Mutations in a nanobody designed against Hsp15

An isoleucine on a strand of the target, heat shock protein Hsp15 from Geminicoccaceae, lay where CDR1 and CDR3 of the starting nanobody converged. Around it, valines and a leucine formed a nonpolar surface bordered by charged side chains. Every structure and effect described here was computed by a predictive model, not measured.

Target sequence: MNASELRLDKWLWHARFARSRDKAAALIQERKVRINGQLATKLHHRLRLGDVVVLNDPSAIRVMRVRGLGLRRGSATDAVELYETLAVETA

Starting binder sequence: EVQLVESGGGQVETGGSLRLSCQASGSIERFLAVAWFRQRPGKEREFVATIVRRNGRTTYGSSVKGRFTISRDNAKSTVYLQMNSLKPEDTAVYYCYAISRSEQSWGQGTQVTVSS

A model of the two together, with the target as the first chain:
């Protein structure tokens, strides 16, 4: 049975938007992450399947719909299965 | 800063239709995506639909797929949400959300009420 929620910082790390949990925390603390349009301010925000994550960082803005939470940080191939990219724009 | 104004909300019977509009004060072509979200009573805001600037690709939340259609008219700087086969569960405040690298803008919301 898969979990229905996962901490936002852990999901960012599982999906390989951050190389470490500390880097994932930095994204949130620097106000770079929105969930369903609302700014995420807590590392432990409970992300759910179907949520829309907007990651707005200097190199790119990415709009993603959550497709999976992951049991652990897997391979790069595993990571891309955790989301559907709705839009992306690079610097 | 671009402002977004939603309209077209109202009260409708189950099975009915409504068309929401989200009009931008400037060009919507500057945004990489425009999306509709909704907040049902007592629930968190949830994704409804998005349309991508570059190729017009659309994506829908599972609860509305097949019933709702997002579209855009660049000449009118407007994004639409056609809502068909409405159900009481669709009752919510609907928000337009525009996303670019330099700004993200919300509308004020428009109320949709679907009566049994």
């Amino acid at each position: 049975m898969n979990a229905s929620e996962l901490r936002l910082d852990k999901w960012l790390w599982h999906a390989r938007f951050a190389r470490s949990r500390d880097k994932a925390a930095a994204l949130i603390q620097e106000r770079k992450v929105r969930i369903n349009g609302q700014l995420a301010t807590k590392l432990h925000h409970r992300l759910r399947l179907g949520d829309v994550v907007v990651l707005n960082d200097p190199s790119a803005i990415r709009v993603m719909r959550v497709r999976g939470l992951g049991l652990r940080r897997g391979s790069a191939t595993d990571a891309v299965e955790l989301y559907e990219t709705l839009a992306v724009e690079t610097a | 800063e671009v402002q977004l104004v939603e309209s077209g909300g109202g009260q409708v019977e189950t099975g009915g239709s409504l068309r929401l509009s989200c009009q931008a004060s400037g060009s919507i072509e500057r945004f990489l995506a425009v999306a509709w979200f909704r907040q049902r009573p007592g629930k968190e805001r949830e994704f409804v639909a998005t349309i991508v600037r570059r190729n017009g690709r659309t994506t829908y939340g599972s609860s509305v797929k097949g019933r709702f259609t997002i579209s855009r008219d660049n000449a009118k700087s407007t994004v639409y949400l056609q809502m068909n086969s409405l159900k009481p569960e669709d009752t919510a405040v609907y928000y337009c959300y525009a996303i670019s690298r330099s700004e993200q803008s919300w509308g004020q919301g428009t109320q949709v009420t679907v009566s049994s």

All mutations were in the 116-residue binder, which was numbered sequentially, not by an antibody scheme. Each variant was made from and compared with the reference, meaning the best design up to that point.

(1) L32I changed a CDR1 leucine that rested against target Ile61 and Glu89. Introducing it left the predicted affinity about the same, and the reference was retained. Ile32 met the same two residues, as might be expected of an equally nonpolar isomer.

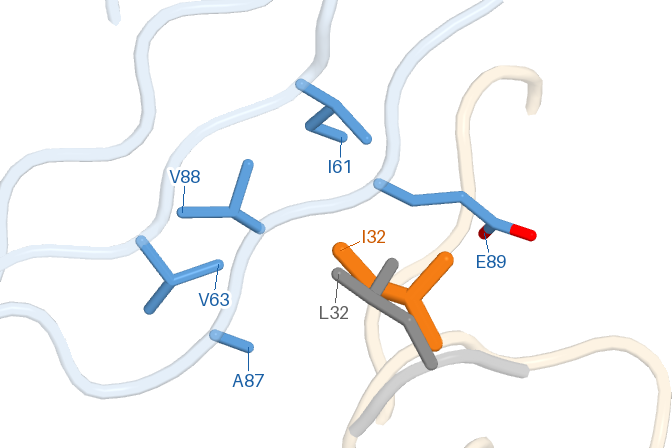
L32I, with the old side chain in gray, the new one in orange, and target residues including Ile61 and Glu89 in blue. Here and below, any dashes link polar atoms that lie close in one sampled model; the description keeps to bonds found in a majority of the models.

(2) I99G removed a CDR3 side chain that lay against target Val54 and Val63. The mutation was classified as affinity-reducing in the prediction and was dropped. The variant could not be placed reliably on the target. Glycine may have cost nonpolar contact or loosened the loop.

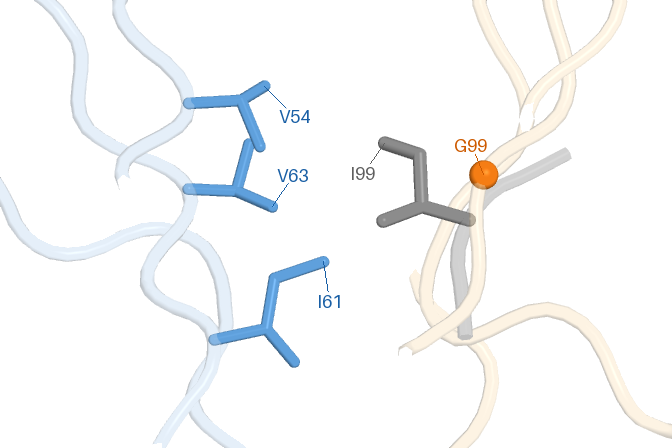
I99G beside target Val54, Ile61 and Val63.

(3) S100W enlarged a CDR3 serine that only grazed target Ile61. In this variant, the modelled interaction was weakened, so serine stayed. Tryptophan also merely brushed Ile61, and the contacts did not explain the loss.

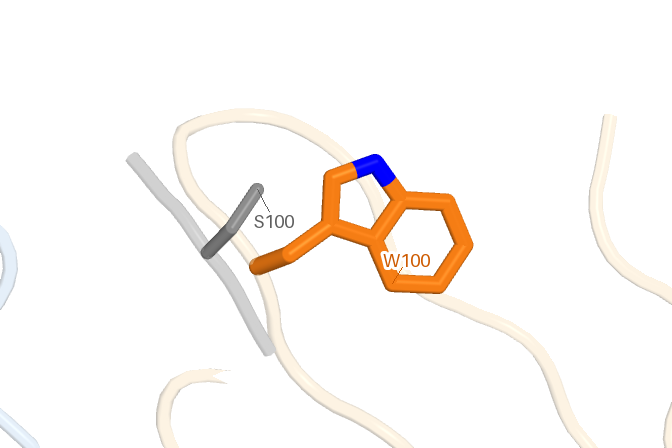
S100W, with no target residue near enough to be drawn.

(4) L32R put a positive charge in place of the leucine adjoining target Ile61 and Glu89. The model indicated a much weaker interface, and the mutation was discarded. No dependable binding geometry emerged. Despite the nearby glutamate, the position appeared to suit a compact nonpolar side chain better than a long, charged one.

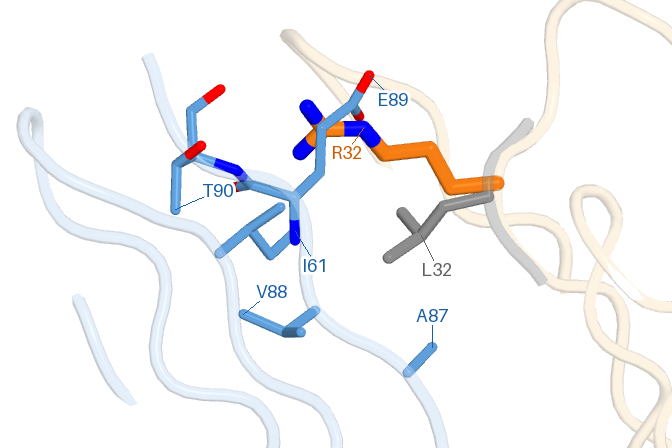
L32R laid onto the earlier design's pose, near target Ile61, Ala87 and Glu89.

(5) R101V replaced a CDR3 arginine that hydrogen-bonded to the backbone of target Asp57 and leaned on Ile61. Predicted binding was worse than that of the reference, which stood. Val101 made only a backbone hydrogen bond to target Asn56, probably because its side chain lacked arginine's reach and hydrogen-bond donors.

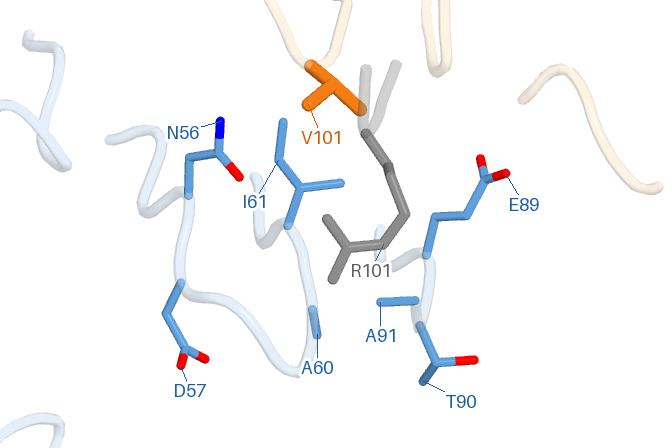
R101V with target Asn56, Asp57 and Ile61.

(6) Q104D placed an acid in CDR3 where glutamine had contacted target Arg34 and Val54. Introducing it maintained the predicted affinity without displacing the reference. Asp104 stayed against Arg34 and formed a salt bridge with it, but no longer reached Val54. That loss, or the cost of desolvating the charges, may have offset the ion pair.

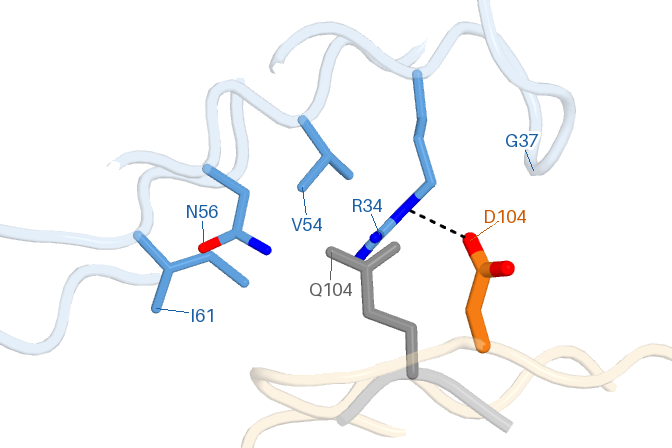
Q104D near target Arg34 and Val54.

(7) L32V shortened the leucine beside target Ile61 and Glu89, while S102L replaced a CDR3 serine with no consistent target contact. The pair was predicted to be affinity-enhancing, and this variant became the reference. Val32 touched Glu89 but not Ile61, and Leu102 found no regular partner. The contacts did not account for the gain, and neither mutation could be credited alone.

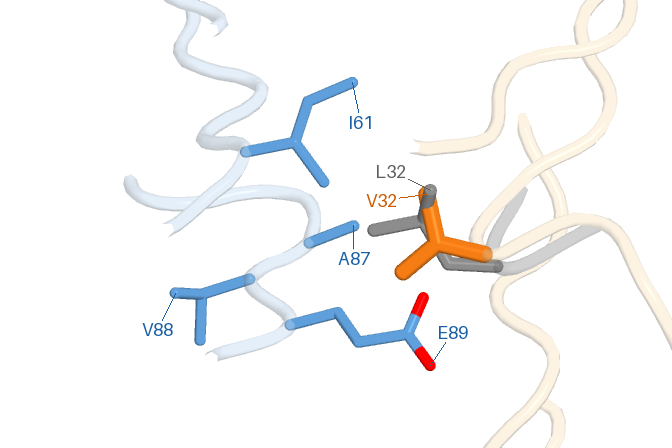
L32V with target Ile61, Ala87, Val88 and Glu89.

(8) R57K exchanged basic residues at a CDR2 position that skimmed target Glu84 and Thr85. In this variant, the computed interaction was preserved, and the reference was unchanged. Lys57 had no persistent contact, suggesting that the marginal ones had contributed little in this design.

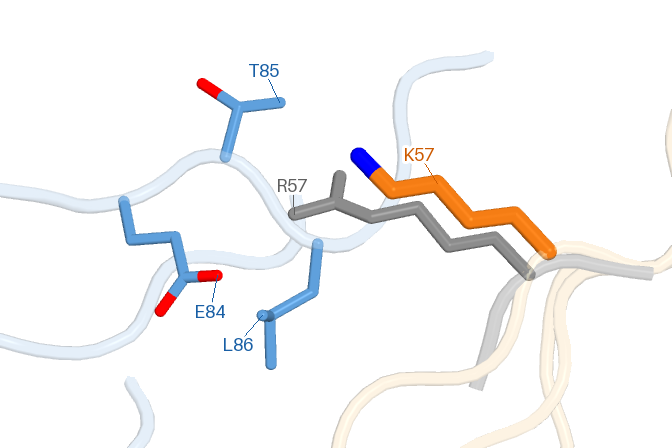
R57K near target Glu84, Thr85 and Leu86.

(9) R54V removed a CDR2 arginine that had no stable partner on the target. According to the model, the interface remained intact, but the mutation was not carried forward. Valine was equally unengaged, consistent with a position outside the interface.

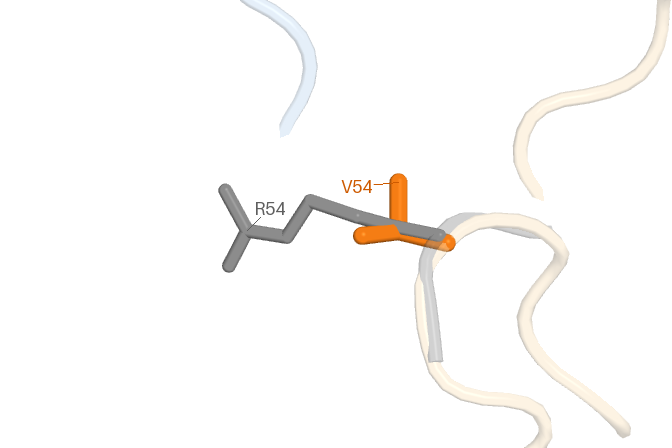
R54V, with no target residue within drawing distance.

(10) I99T put a smaller, partly polar residue in place of the isoleucine lying on target Val54 and Val63. Predicted binding was better than that of the reference, and the mutation was adopted. Thr99 lay against target Ile61 instead. Elsewhere, binder Arg45 gained contact with target Gln38, and binder Thr50 parted from target Leu86. Threonine may have let the binder settle differently while retaining the β-branched support that glycine lacked.

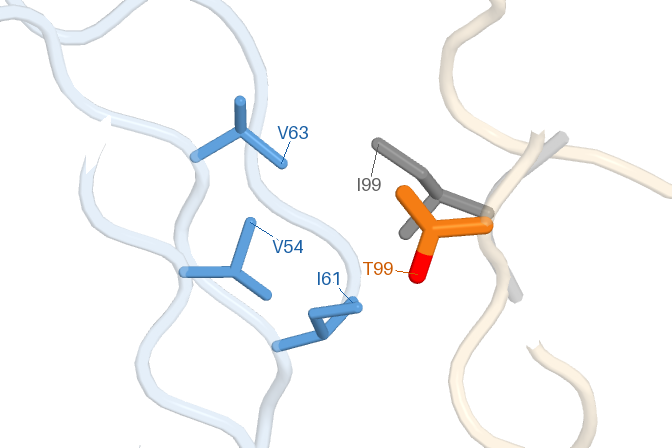
I99T beside target Val54, Ile61 and Val63.

(11) R57L and R101Y replaced two arginines together. In the new reference, binder Arg57 formed a salt bridge with target Glu84 and a hydrogen bond to the Thr85 backbone. Binder Arg101 made a backbone hydrogen bond to target Asn56, bonded to the Pro58 backbone, and lay along Ile61, Glu89 and Ala91. The prediction classed the pair as strongly affinity-reducing, and both were dropped. No reliable complex was obtained. Lost polar contacts were a plausible cause, although this variant could not separate the two mutations.

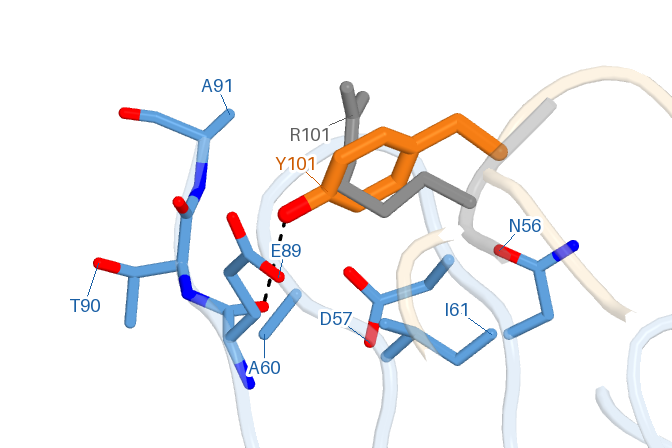
R101Y with target Asn56, Ile61, Glu89 and Ala91.

(12) Y97H altered a CDR3 tyrosine that rested on target Gly37. In this variant, the modelled interaction was weakened, and tyrosine was kept. His97 still met Gly37, but binder Thr99 lost contact with target Ile61. The larger ring may have better covered the backbone exposed at glycine and helped position CDR3.

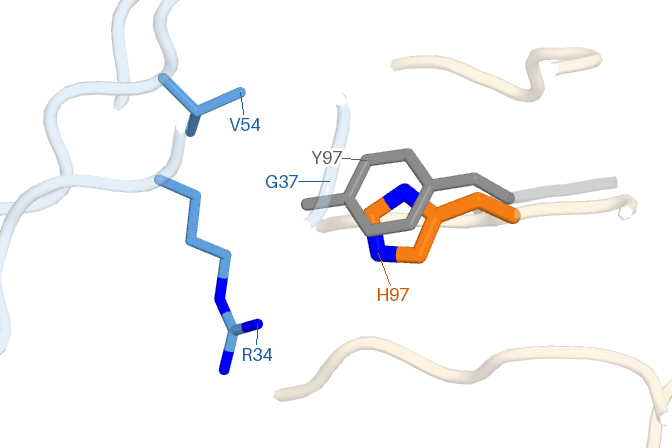
Y97H near target Arg34, Gly37 and Val54.

(13) R53I substituted a nonpolar residue for the CDR2 arginine that formed a salt bridge with target Glu89. The model reported a weaker interface, so the reference stood. Ile53 made no lasting contact, which pointed to the missing charge pair as the likely cause.

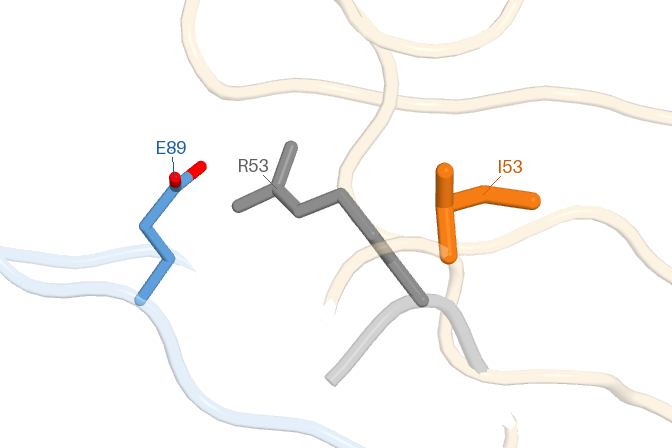
R53I with target Glu89.

(14) T99V and S100N changed adjacent residues, the threonine touching target Ile61 and the serine just reaching target Asn56 and Ile61. Predicted binding was far worse than that of the reference, and neither was retained. Val99 only skimmed target Val54, Ile61 and Val63, while Asn100 kept serine's faint contacts. Binder Glu44 gained a salt bridge with target Arg46, and binder Arg45 left target Gln38. These changes suggested a shift in seating, for which either mutation could have been responsible.

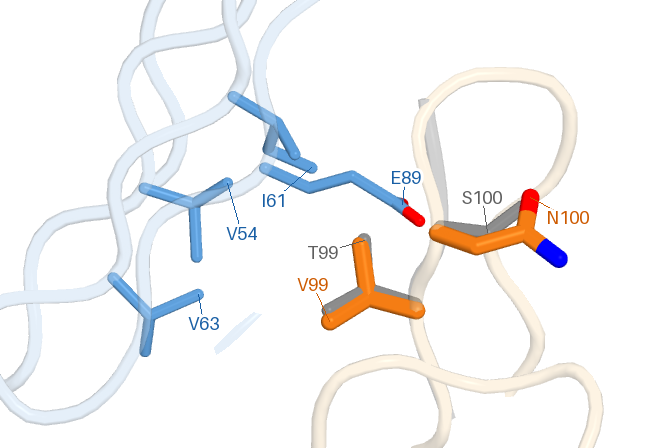
T99V and S100N with target Val54, Ile61, Val63 and Glu89.

(15) S100V changed only the serine at the fringe of target Asn56 and Ile61. Introducing it sharply lowered the predicted affinity, and it was rejected. The binder's placement became uncertain. Because tryptophan had also been unfavorable, the small serine probably mattered more for the shape of CDR3 than for direct contact.

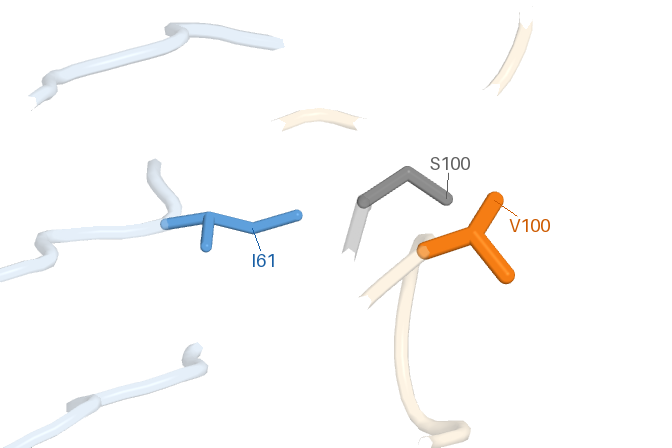
S100V near target Ile61.

(16) R101Y, now alone, replaced the arginine that hydrogen-bonded to target Asn56 and Pro58 and contacted Ile61, Glu89 and Ala91. It was classified as strongly affinity-reducing in the prediction and was not kept. Again no trustworthy arrangement emerged, so this mutation sufficed for a large loss without R57L. Like valine, tyrosine apparently could not reproduce arginine's flexible reach and hydrogen bonding.

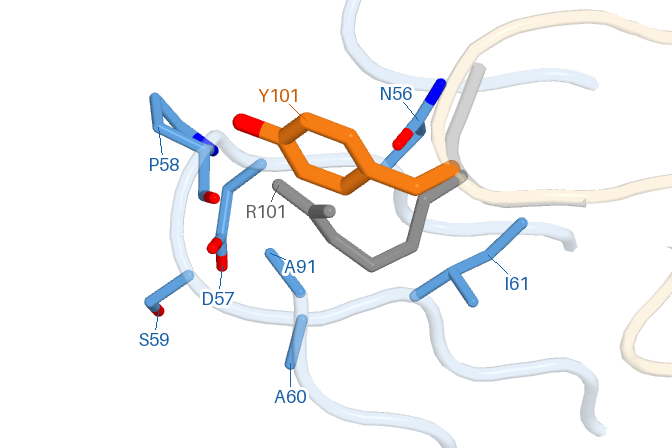
R101Y with target Asn56, Pro58, Ile61 and Ala91.

(17) A33F added an aromatic ring at a CDR1 alanine that had no sustained target contact. In this variant, the predicted interaction was strengthened, and it became the reference. Phe33 lay against target Val52, Val63, Leu86 and Ala87. Binder Thr50 regained target Leu86, while binder Arg45, Val52 and Thr99 lost their contacts with target Gln38, Ala87 and Ile61, respectively. Burial of a nonpolar patch beyond alanine's reach probably outweighed those losses.

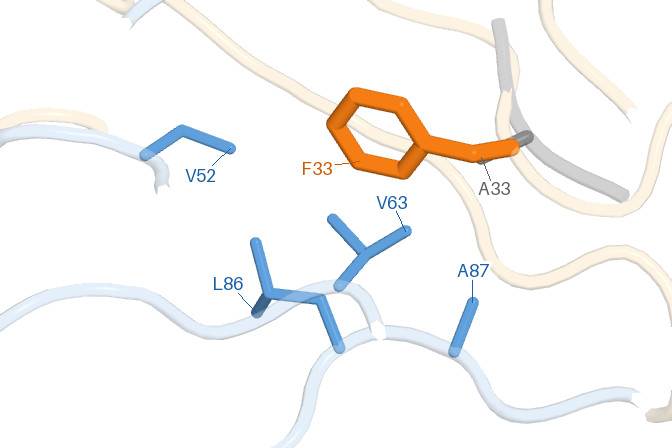
A33F with target Val52, Val63, Leu86 and Ala87.

The best design overall carried L32V, A33F, I99T and S102L. Its predicted binding was far better than that of the starting nanobody, and its interface was modelled with confidence.

Final binder sequence: EVQLVESGGGQVETGGSLRLSCQASGSIERFVFVAWFRQRPGKEREFVATIVRRNGRTTYGSSVKGRFTISRDNAKSTVYLQMNSLKPEDTAVYYCYATSRLEQSWGQGTQVTVSS

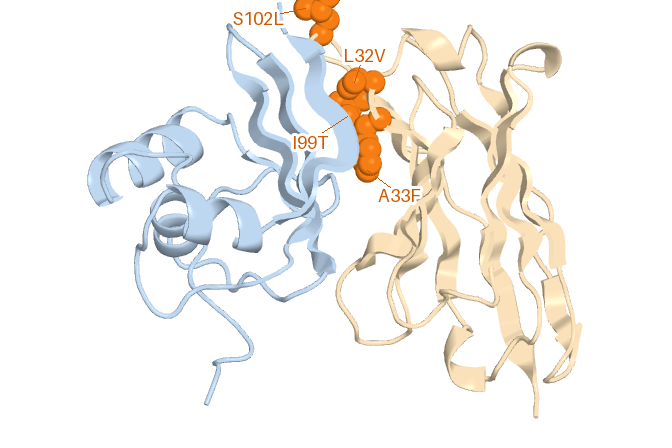
The whole final complex, with the target in pale blue, the binder in pale orange, and side chains that differ from the start as orange spheres.

Against this target, the predictions favored a nonpolar center with polar anchors around it. At the center, binder position 33 benefited from an aromatic ring over target Val52, Val63, Leu86 and Ala87, and position 32 suited a compact aliphatic residue beside target Ile61 and Glu89. The preferred binder anchors were Arg53, paired with target Glu89, and Arg101, hydrogen-bonded to target Asn56 and Pro58. Elsewhere in CDR3, the predictions favored tyrosine at 97 over target Gly37, threonine at 99 and serine at 100, the last two possibly for loop shape.

Several binder residues that were never varied completed the modelled interface. Phe37 and Phe47 covered target Val52, Thr50 and Thr59 met target Leu86, and Glu44 paired with target Arg48. Binder Arg45, Tyr60 and Trp106 hydrogen-bonded to target Asn36, Arg65 and Gly37, respectively.

The mutations R54V, R57K and Q104D were tolerated without predicted gain. The predictions argued against arginine at binder position 32, histidine at 97, glycine at 99, bulkier residues at 100, and the loss of either anchoring arginine.